# Reshaping a nanobody against a DUF3310 protein

The nanobody covers a helical surface on the DUF3310 domain-containing protein of Jeotgalibaca porci, where charged and polar side chains lie among tyrosines and a few aliphatic residues. All structures and binding outcomes here are computed from models of the complex, not measured.

Target sequence: MALVENDMINQPLHYVGEQGLEVEVVLQNFIPRYEDPYVGHRIASAIEYLLRSPLKNGQQDIEKARKNLDQALVYMEAIE

Starting nanobody: DVQLVESGGGLVQPGGSLRLSCAYSGSTYIIEDIDWYRQAPGKERELVAGITLIGPGYADSTNYADSVKGRFTISRDSAKNTVYLQMNSLKPEDTAVYYCNADVFSSFRLSDYWGQGTQVTVSS

The two are predicted to dock like this:
């Protein structure tokens, strides 16, 4: 079905791997291991940018992932 | 649900300037980045500049494609829910439809929204 005008709905391929594994489910199982929710959020976003990279923005999505990791580190240093 | 509306495109002479606006609305609290892309006729869409909207308490983080670095500046007016792209020293190769895009993260899902685009033409 054509979902050209609503990208929020039409991005299933970025989130489902070759074996049907959904990124959302994986993240829900691992991200709660981070005690700080902000750090967890930054890590989750970084992972999804990395997985999206081959199908969308290539190197620039890697840079977005890096930015999220940098923010996670800044915050981790502030709360130590 | 996020909506994006671009404006400010037009015809300009080489060496001229334009400022594009991207007004964002809807569930704006889930927006992480606003990026400008462009697509010239017969070419693939390319990222031009981006700005982070995440995290109160530190300055916005910006990034630029090498081809526009030093000539384009991205900025944000959070009171108006608008991101700007100031384009200086425009060249014919900057001719393209410019789109803004919002990366959003909610419920462990990263997705994006696109504006409709605004045409920029740099010609004598």
């Amino acid at each position: 079905m054509a979902l050209v005008e609503n990208d929020m709905i039409n991005q299933p391929l970025h989130y489902v791997g070759e074996q049907g594994l959904e990124v959302e489910v994986v993240l829900q199982n691992f991200i709660p291991r981070y005690e700080d929710p902000y750090v967890g959020h930054r890590i989750a976003s970084a992972i999804e940018y990395l997985l999206r990279s081959p199908l969308k923005n290539g190197q620039q999505d890697i840079e977005k992932a890096r930015k999220n990791l940098d923010q996670a580190l800044v915050y981790m240093e502030a709360i130590e | 649900d996020v909506q994006l509306v671009e404006s400010g495109g037009g015809l300009v002479q080489p060496g001229g300037s334009l400022r594009l606006s991207c007004a964002y609305s809807g569930s704006t609290y889930i927006i992480e980045d606003i990026d400008w892309y462009r697509q010239a006729p017969g070419k693939e869409r390319e990222l031009v500049a981006g700005i982070t909207l995440i995290g109160p308490g530190y300055a916005d983080s910006t990034n630029y494609a090498d081809s526009v670095k030093g000539r384009f500046t991205i900025s944000r007016d959070s009171a108006k829910n608008t991101v700007y792209l100031q384009m200086n020293s425009l060249k014919p190769e900057d001719t393209a439809v410019y789109y803004c895009n919002a990366d959003v993260f909610s419920s462990f899902r990263l997705s994006d929204y696109w504006g409709q685009g605004t045409q920029v033409t740099v010609s004598s």

Numbering runs sequentially along each chain and follows no antibody scheme. Each round alters the template, meaning the best design so far.

## Round 1: aspartate in place of Glu32, proline in place of Phe105, glycine in place of Phe108

This trio ranks lower than the starting template. In CDR1, Glu32 hydrogen-bonds to target His41 and Ser45 and forms a salt bridge with Arg42. In CDR3, Phe105 lies against target His41, Ala44, Ser45 and Glu48, while Phe108 covers target Glu24, Leu27, Gln28 and Ile31. The variant has no reliable pose, so the shorter acid and the missing rings are all suspects.

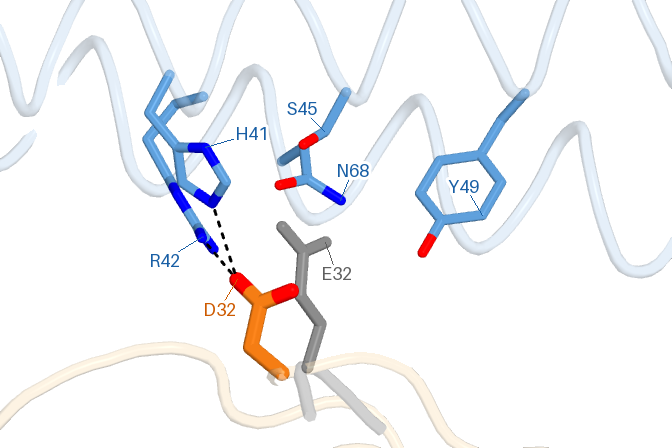
Aspartate in place of Glu32 near target His41, Arg42 and Ser45, with the old side chain gray, the new one orange and target residues blue. In every panel, a dashed line is a polar contact in that particular model; the discussion ignores those that don't recur across predictions.

## Round 2: phenylalanine in place of Tyr58

Removing this CDR2 hydroxyl is predicted to be neutral, and the template stays. Tyr58 rests on target Gln71. The hydroxyl seems dispensable, although the variant's placement is too uncertain to show what phenylalanine touches.

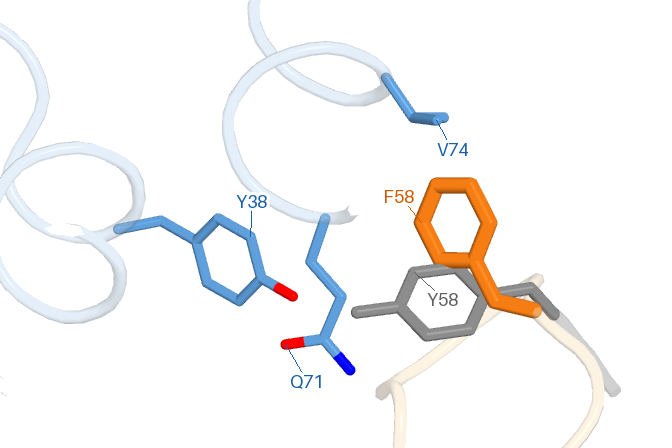
Phenylalanine in place of Tyr58, with target Tyr38, Gln71 and Val74.

## Round 3: tryptophan in place of Ile54

With tryptophan at this CDR2 position, the design ranks far higher and becomes the template. Isoleucine packs only against target Arg42. Tryptophan keeps that contact, reaches target Lys67, Asn68 and Gln71, and makes a backbone hydrogen bond with target Tyr38.

The pose also shifts, adding hydrogen bonds from framework Tyr37 to target Gln60 and from framework Asn63 to target Lys67. Long polar side chains offer a flat ring plenty of surface to lie on, so the indole probably fills space that isoleucine leaves open.

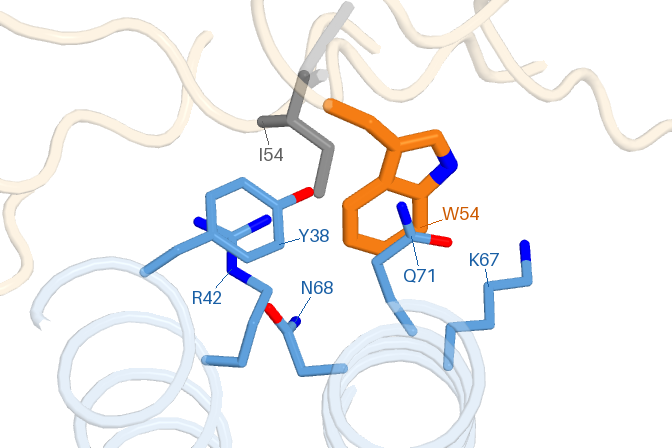
Tryptophan in place of Ile54, with target Tyr38, Arg42, Lys67, Asn68 and Gln71.

## Round 4: glutamate in place of Asp33, tyrosine in place of Asp103, serine in place of Arg109

Much weaker binding is predicted for this combination. In CDR3, Asp103 hydrogen-bonds to target Tyr49 and pairs with target Arg52 and Lys64. Tyrosine gives up those salt bridges for packing and a hydrogen bond to target Glu48, while the binder's Glu33 takes them over in a shifted pose.

Ser109 loses arginine's salt bridge to target Glu24, and binder Asp35 loses its own to target Lys64. Rebuilding charge pairs from another position apparently does not offset the combined disruption.

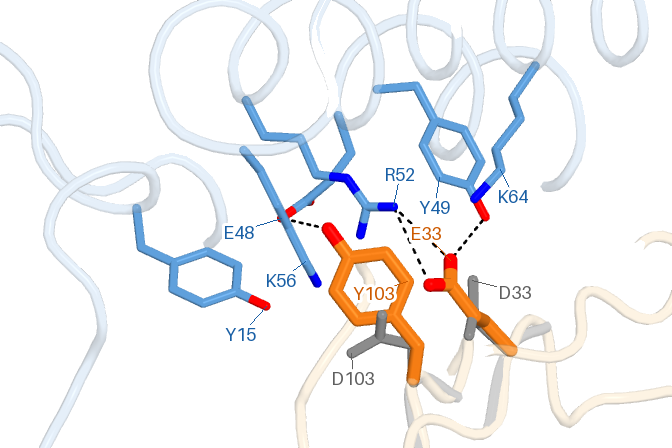
Tyrosine in place of Asp103 and glutamate in place of Asp33 near target Tyr49, Arg52 and Lys64, with the old binder laid onto the new pose.

## Round 5: aspartate in place of Leu110

This single change is predicted to be strongly deleterious. Leu110, in CDR3, packs against target Glu48 and Tyr49 and makes backbone hydrogen bonds with target Tyr15 and Glu48. No dependable pose emerges for aspartate, which plausibly sacrifices nonpolar packing while putting one negative charge beside another.

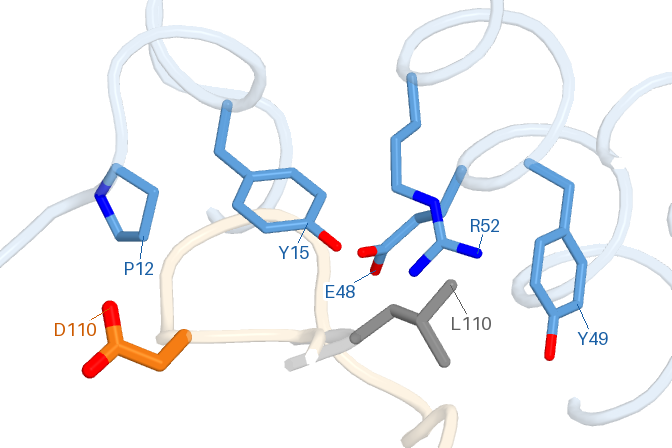
Aspartate in place of Leu110, laid onto the earlier pose near target Tyr15, Glu48 and Tyr49.

## Round 6: glycine in place of Ser107

The glycine variant ranks level with the template and is not kept. Either residue at this CDR3 position only grazes target Glu24 and Gln28, suggesting that the side chain matters little. Binder Tyr37 loses its hydrogen bond to target Gln60 at no evident cost.

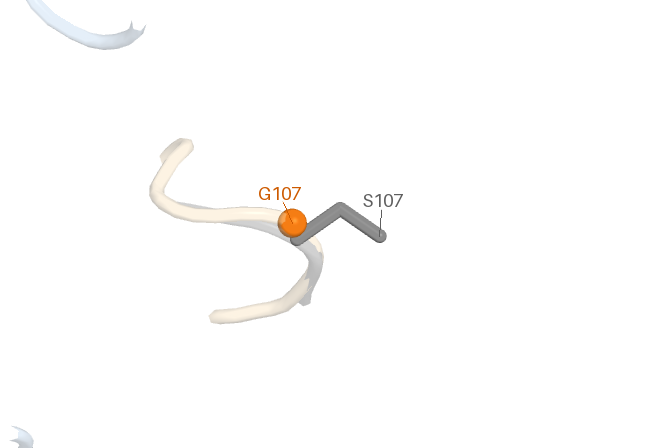
Glycine in place of Ser107, with no target residue near enough to draw.

## Round 7: histidine in place of Ile30, histidine in place of Phe108, leucine in place of Arg109

Together these rank far lower. Position 30 in CDR1 has no steady target contact before or after. His108 retains only target Leu27 from the patch that phenylalanine covers, and Leu109 trades the salt bridge with target Glu24 for packing against target Tyr15. The CDR3 losses are the likelier causes, but their shares cannot be separated.

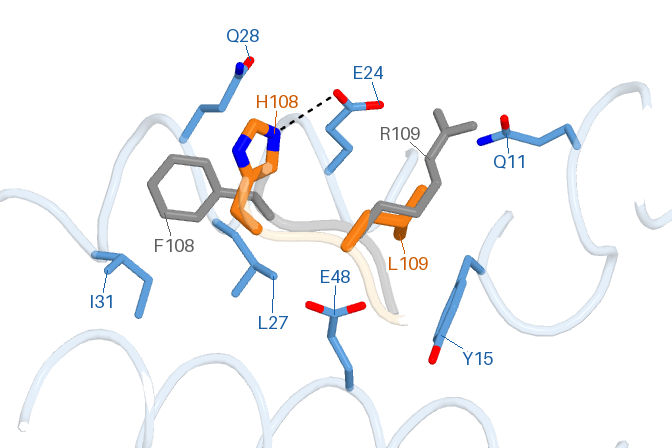
Histidine in place of Phe108 and leucine in place of Arg109, with target Tyr15, Glu24, Leu27 and Ile31.

## Round 8: phenylalanine in place of Leu110

The nanobody is predicted to bind more weakly with phenylalanine here. The ring packs against target Tyr15, Glu48 and Tyr49, but the backbone hydrogen bonds seen with leucine disappear and contacts elsewhere rearrange. Taken with the aspartate result, this suggests that the site needs leucine's shape as well as its nonpolar character.

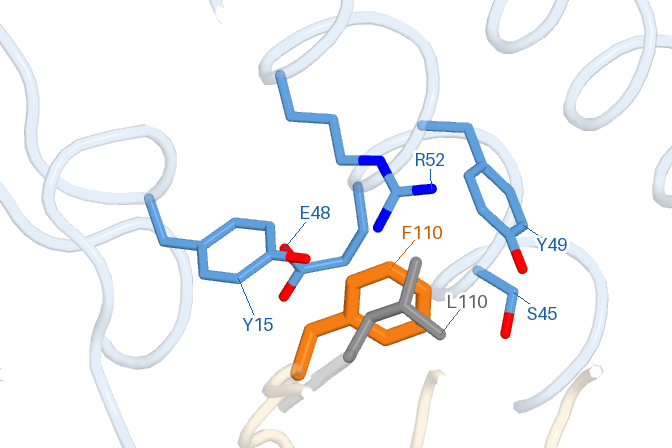
Phenylalanine in place of Leu110, with target Tyr15, Glu48 and Tyr49.

## Round 9: asparagine in place of Phe105, aspartate in place of Ser107, tyrosine in place of Arg109

This set falls far below the template. Asn105 keeps phenylalanine's contact with target His41 but loses target Ala44, and Tyr109 cannot sustain the salt bridge to target Glu24. Asp107, like serine, hardly meets the target. Lost packing, lost charge pairing or both could be responsible.

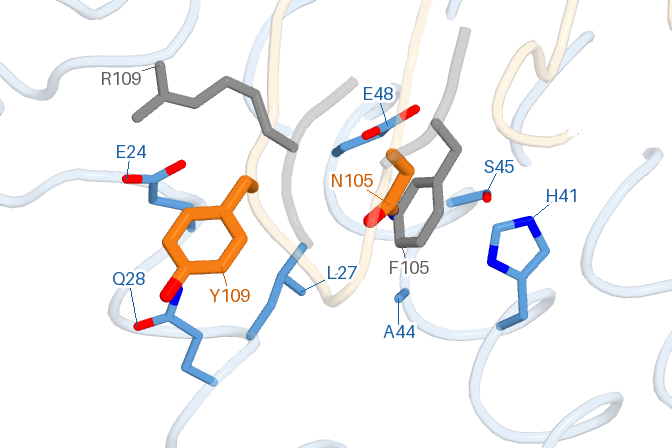
Asparagine in place of Phe105 and tyrosine in place of Arg109, with target Glu24, His41 and Ala44.

## Round 10: proline in place of Glu32, asparagine in place of Asp33, alanine in place of Ser107

The predicted effect is strongly deleterious, and the variant cannot be placed with confidence. Asp33 and Ser107 only brush the target, whereas Glu32 engages target His41, Arg42 and Ser45. Proline removes that carboxylate and constrains the backbone, making it the leading suspect, though it is not tested alone.

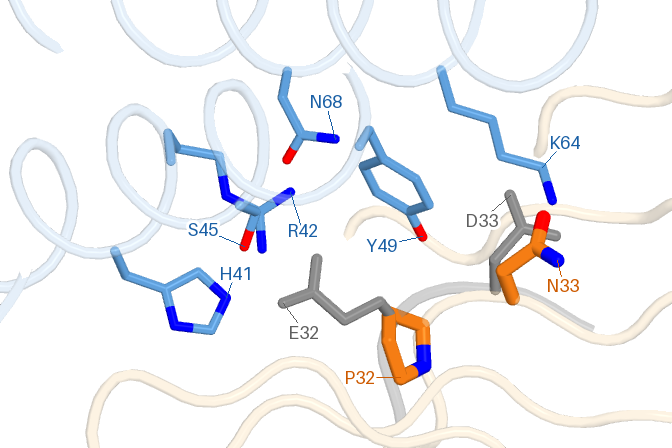
Proline in place of Glu32 and asparagine in place of Asp33, with target His41, Arg42, Ser45 and Lys64.

## Round 11: serine in place of Asp33, phenylalanine in place of Tyr58, tryptophan in place of Phe108

This design is predicted to bind more tightly, and all three changes enter the template. Ser33 hydrogen-bonds to target Lys64, which aspartate scarcely touches. Phe58 keeps the contact that tyrosine now makes with target Tyr75 and adds target Tyr38. Trp108 spreads a larger ring over the same target patch of Glu24, Leu27, Gln28 and Ile31.

Any of these could contribute. Phe58 alone is neutral in round 2, but that comparison precedes the pose shift that comes with Trp54.

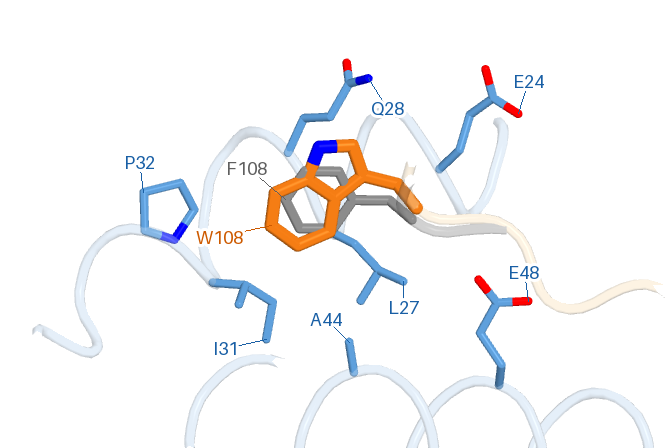
Tryptophan in place of Phe108, with target Glu24, Leu27, Gln28 and Ile31.

## Round 12: glycine in place of Ser107

On the new template, glycine is again predicted to be neutral, so serine stays. Ser107 has no consistent contact, and glycine merely skims target Glu24. Binder Phe105 and Leu110 gain packing against target Glu48 and Arg52 respectively, showing that extra contacts need not raise a design's rank.

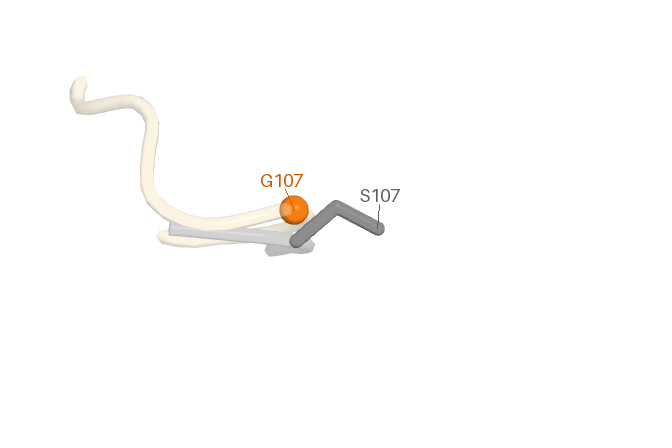
Glycine in place of Ser107, with no target residue in drawing range.

## Round 13: glutamate in place of Asp35

Lengthening this CDR1 acid leaves the ranking about the same, and it is not adopted. Glutamate preserves the salt bridge to target Lys64 and adds a hydrogen bond to target Gln60. Binder Ser33 and Asn63 lose their hydrogen bonds to target Lys64 and Lys67, so gains and losses may cancel.

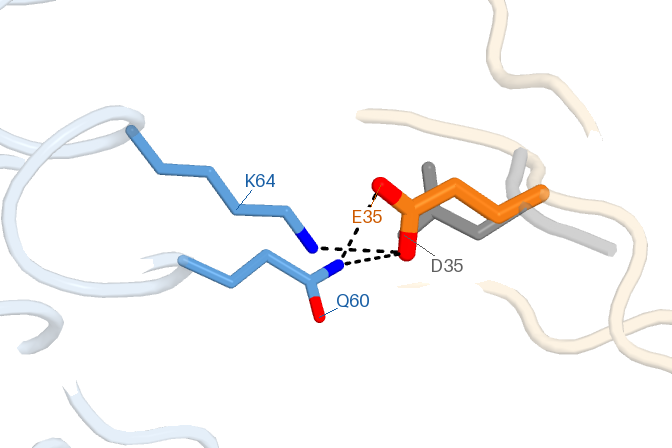
Glutamate in place of Asp35, with target Gln60 and Lys64.

## Round 14: histidine in place of Phe105

Histidine here ranks far lower. Like asparagine earlier, it touches target His41 but loses target Ala44, and binder Asn63 also loses its bond to target Lys67. The methyl group of alanine probably suits a nonpolar phenyl ring better than either smaller, polar replacement.

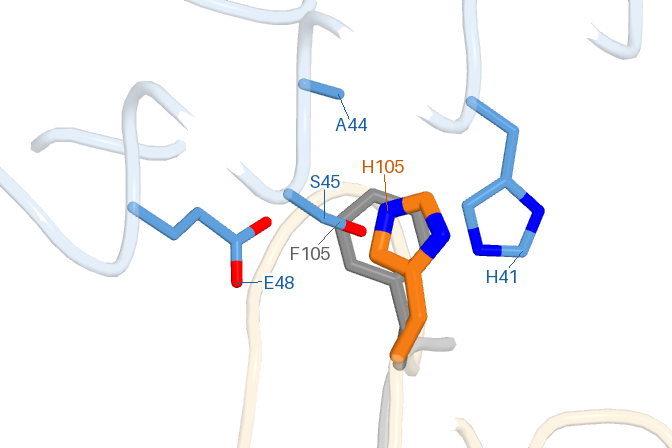
Histidine in place of Phe105, with target His41, Ala44, Ser45 and Glu48.

## Round 15: methionine in place of Asp103

Predicted binding weakens sharply with methionine. It packs against target Tyr49 and Arg52 but lacks aspartate's hydrogen bond to Tyr49 and salt bridges to Arg52 and Lys64. Hydrogen bonds from binder Ser33 and Asn63 vanish too. Because this change stands alone, it is the clearest sign that this basic patch favors an acid at position 103.

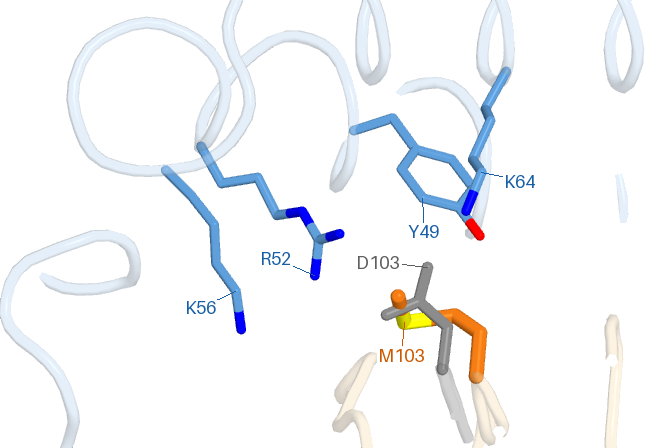
Methionine in place of Asp103, with target Tyr49, Arg52, Lys56 and Lys64.

## Round 16: serine in place of Asp103, glycine in place of Arg109, glycine in place of Leu110

The trimmed loop ranks far lower and yields no trustworthy pose. It lacks the acid that pairs with target Arg52 and Lys64, the base that pairs with target Glu24, and the leucine that rests on target Glu48 and Tyr49. Adjacent glycines may also loosen CDR3.

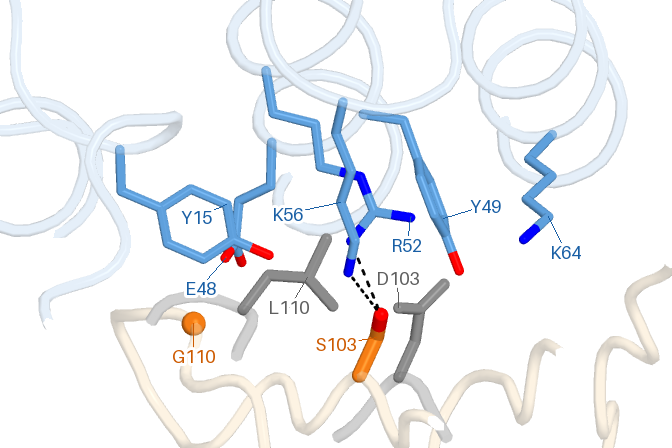
Serine in place of Asp103 and glycine in place of Leu110, with target Glu48, Tyr49, Arg52 and Lys64.

## Round 17: leucine in place of Trp54, leucine in place of Asp103, asparagine in place of Arg109

These changes are predicted to be highly deleterious. They remove the indole lying across target Arg42, Lys67, Asn68 and Gln71, along with the salt-bridging groups of binder Asp103 and Arg109. The new pose is uncertain, but earlier single changes suggest that positions 54 and 103 both matter.

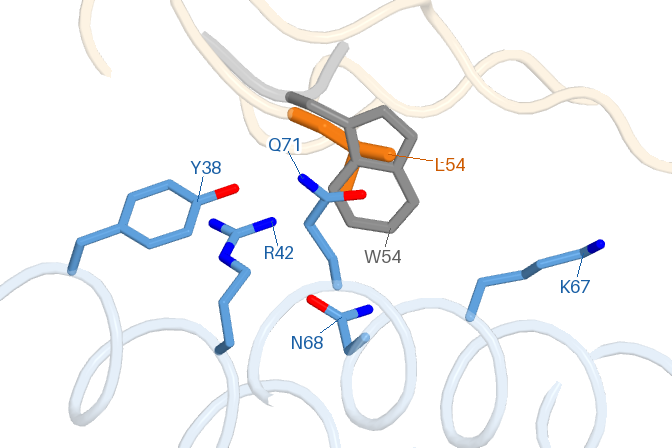
Leucine in place of Trp54, with target Arg42, Lys67, Asn68 and Gln71.

## The resulting design

The best design is the template from round 11, which carries Ser33, Trp54, Phe58 and Trp108. It ranks far higher than the start, and its interface is predicted with moderate confidence.

Final nanobody: DVQLVESGGGLVQPGGSLRLSCAYSGSTYIIESIDWYRQAPGKERELVAGITLWGPGFADSTNYADSVKGRFTISRDSAKNTVYLQMNSLKPEDTAVYYCNADVFSSWRLSDYWGQGTQVTVSS

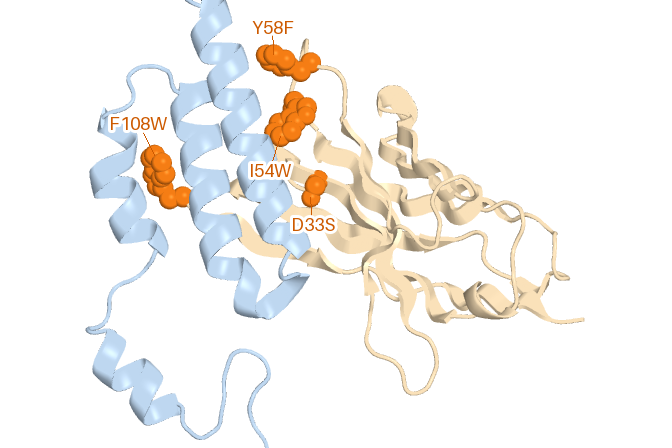
The final complex, with the target pale blue, the binder pale orange and side chains that differ from the start as orange spheres.

## What this target wants

The predictions favor broad aromatic side chains on the binder: tryptophan at 54 against target Arg42, Lys67, Asn68 and Gln71, and phenylalanine at 105 over target His41 and Ala44. They also favor aspartate at 103, facing target Arg52 and Lys64, and leucine at 110, beside target Glu48 and Tyr49. Single changes support each of these preferences.

Evidence from combined changes points less firmly to a large aromatic at 108 over target Leu27 and Ile31, glutamate at 32 near target Arg42, and arginine at 109 near target Glu24. Binder Ser33 and Phe58 are favored only as part of a group. Position 35 accepts either acid, and 107 accepts serine or glycine.

The models argue against exchanging the charge at 103 for packing, putting smaller polar residues at 105, or placing an acid or a bulky ring at 110.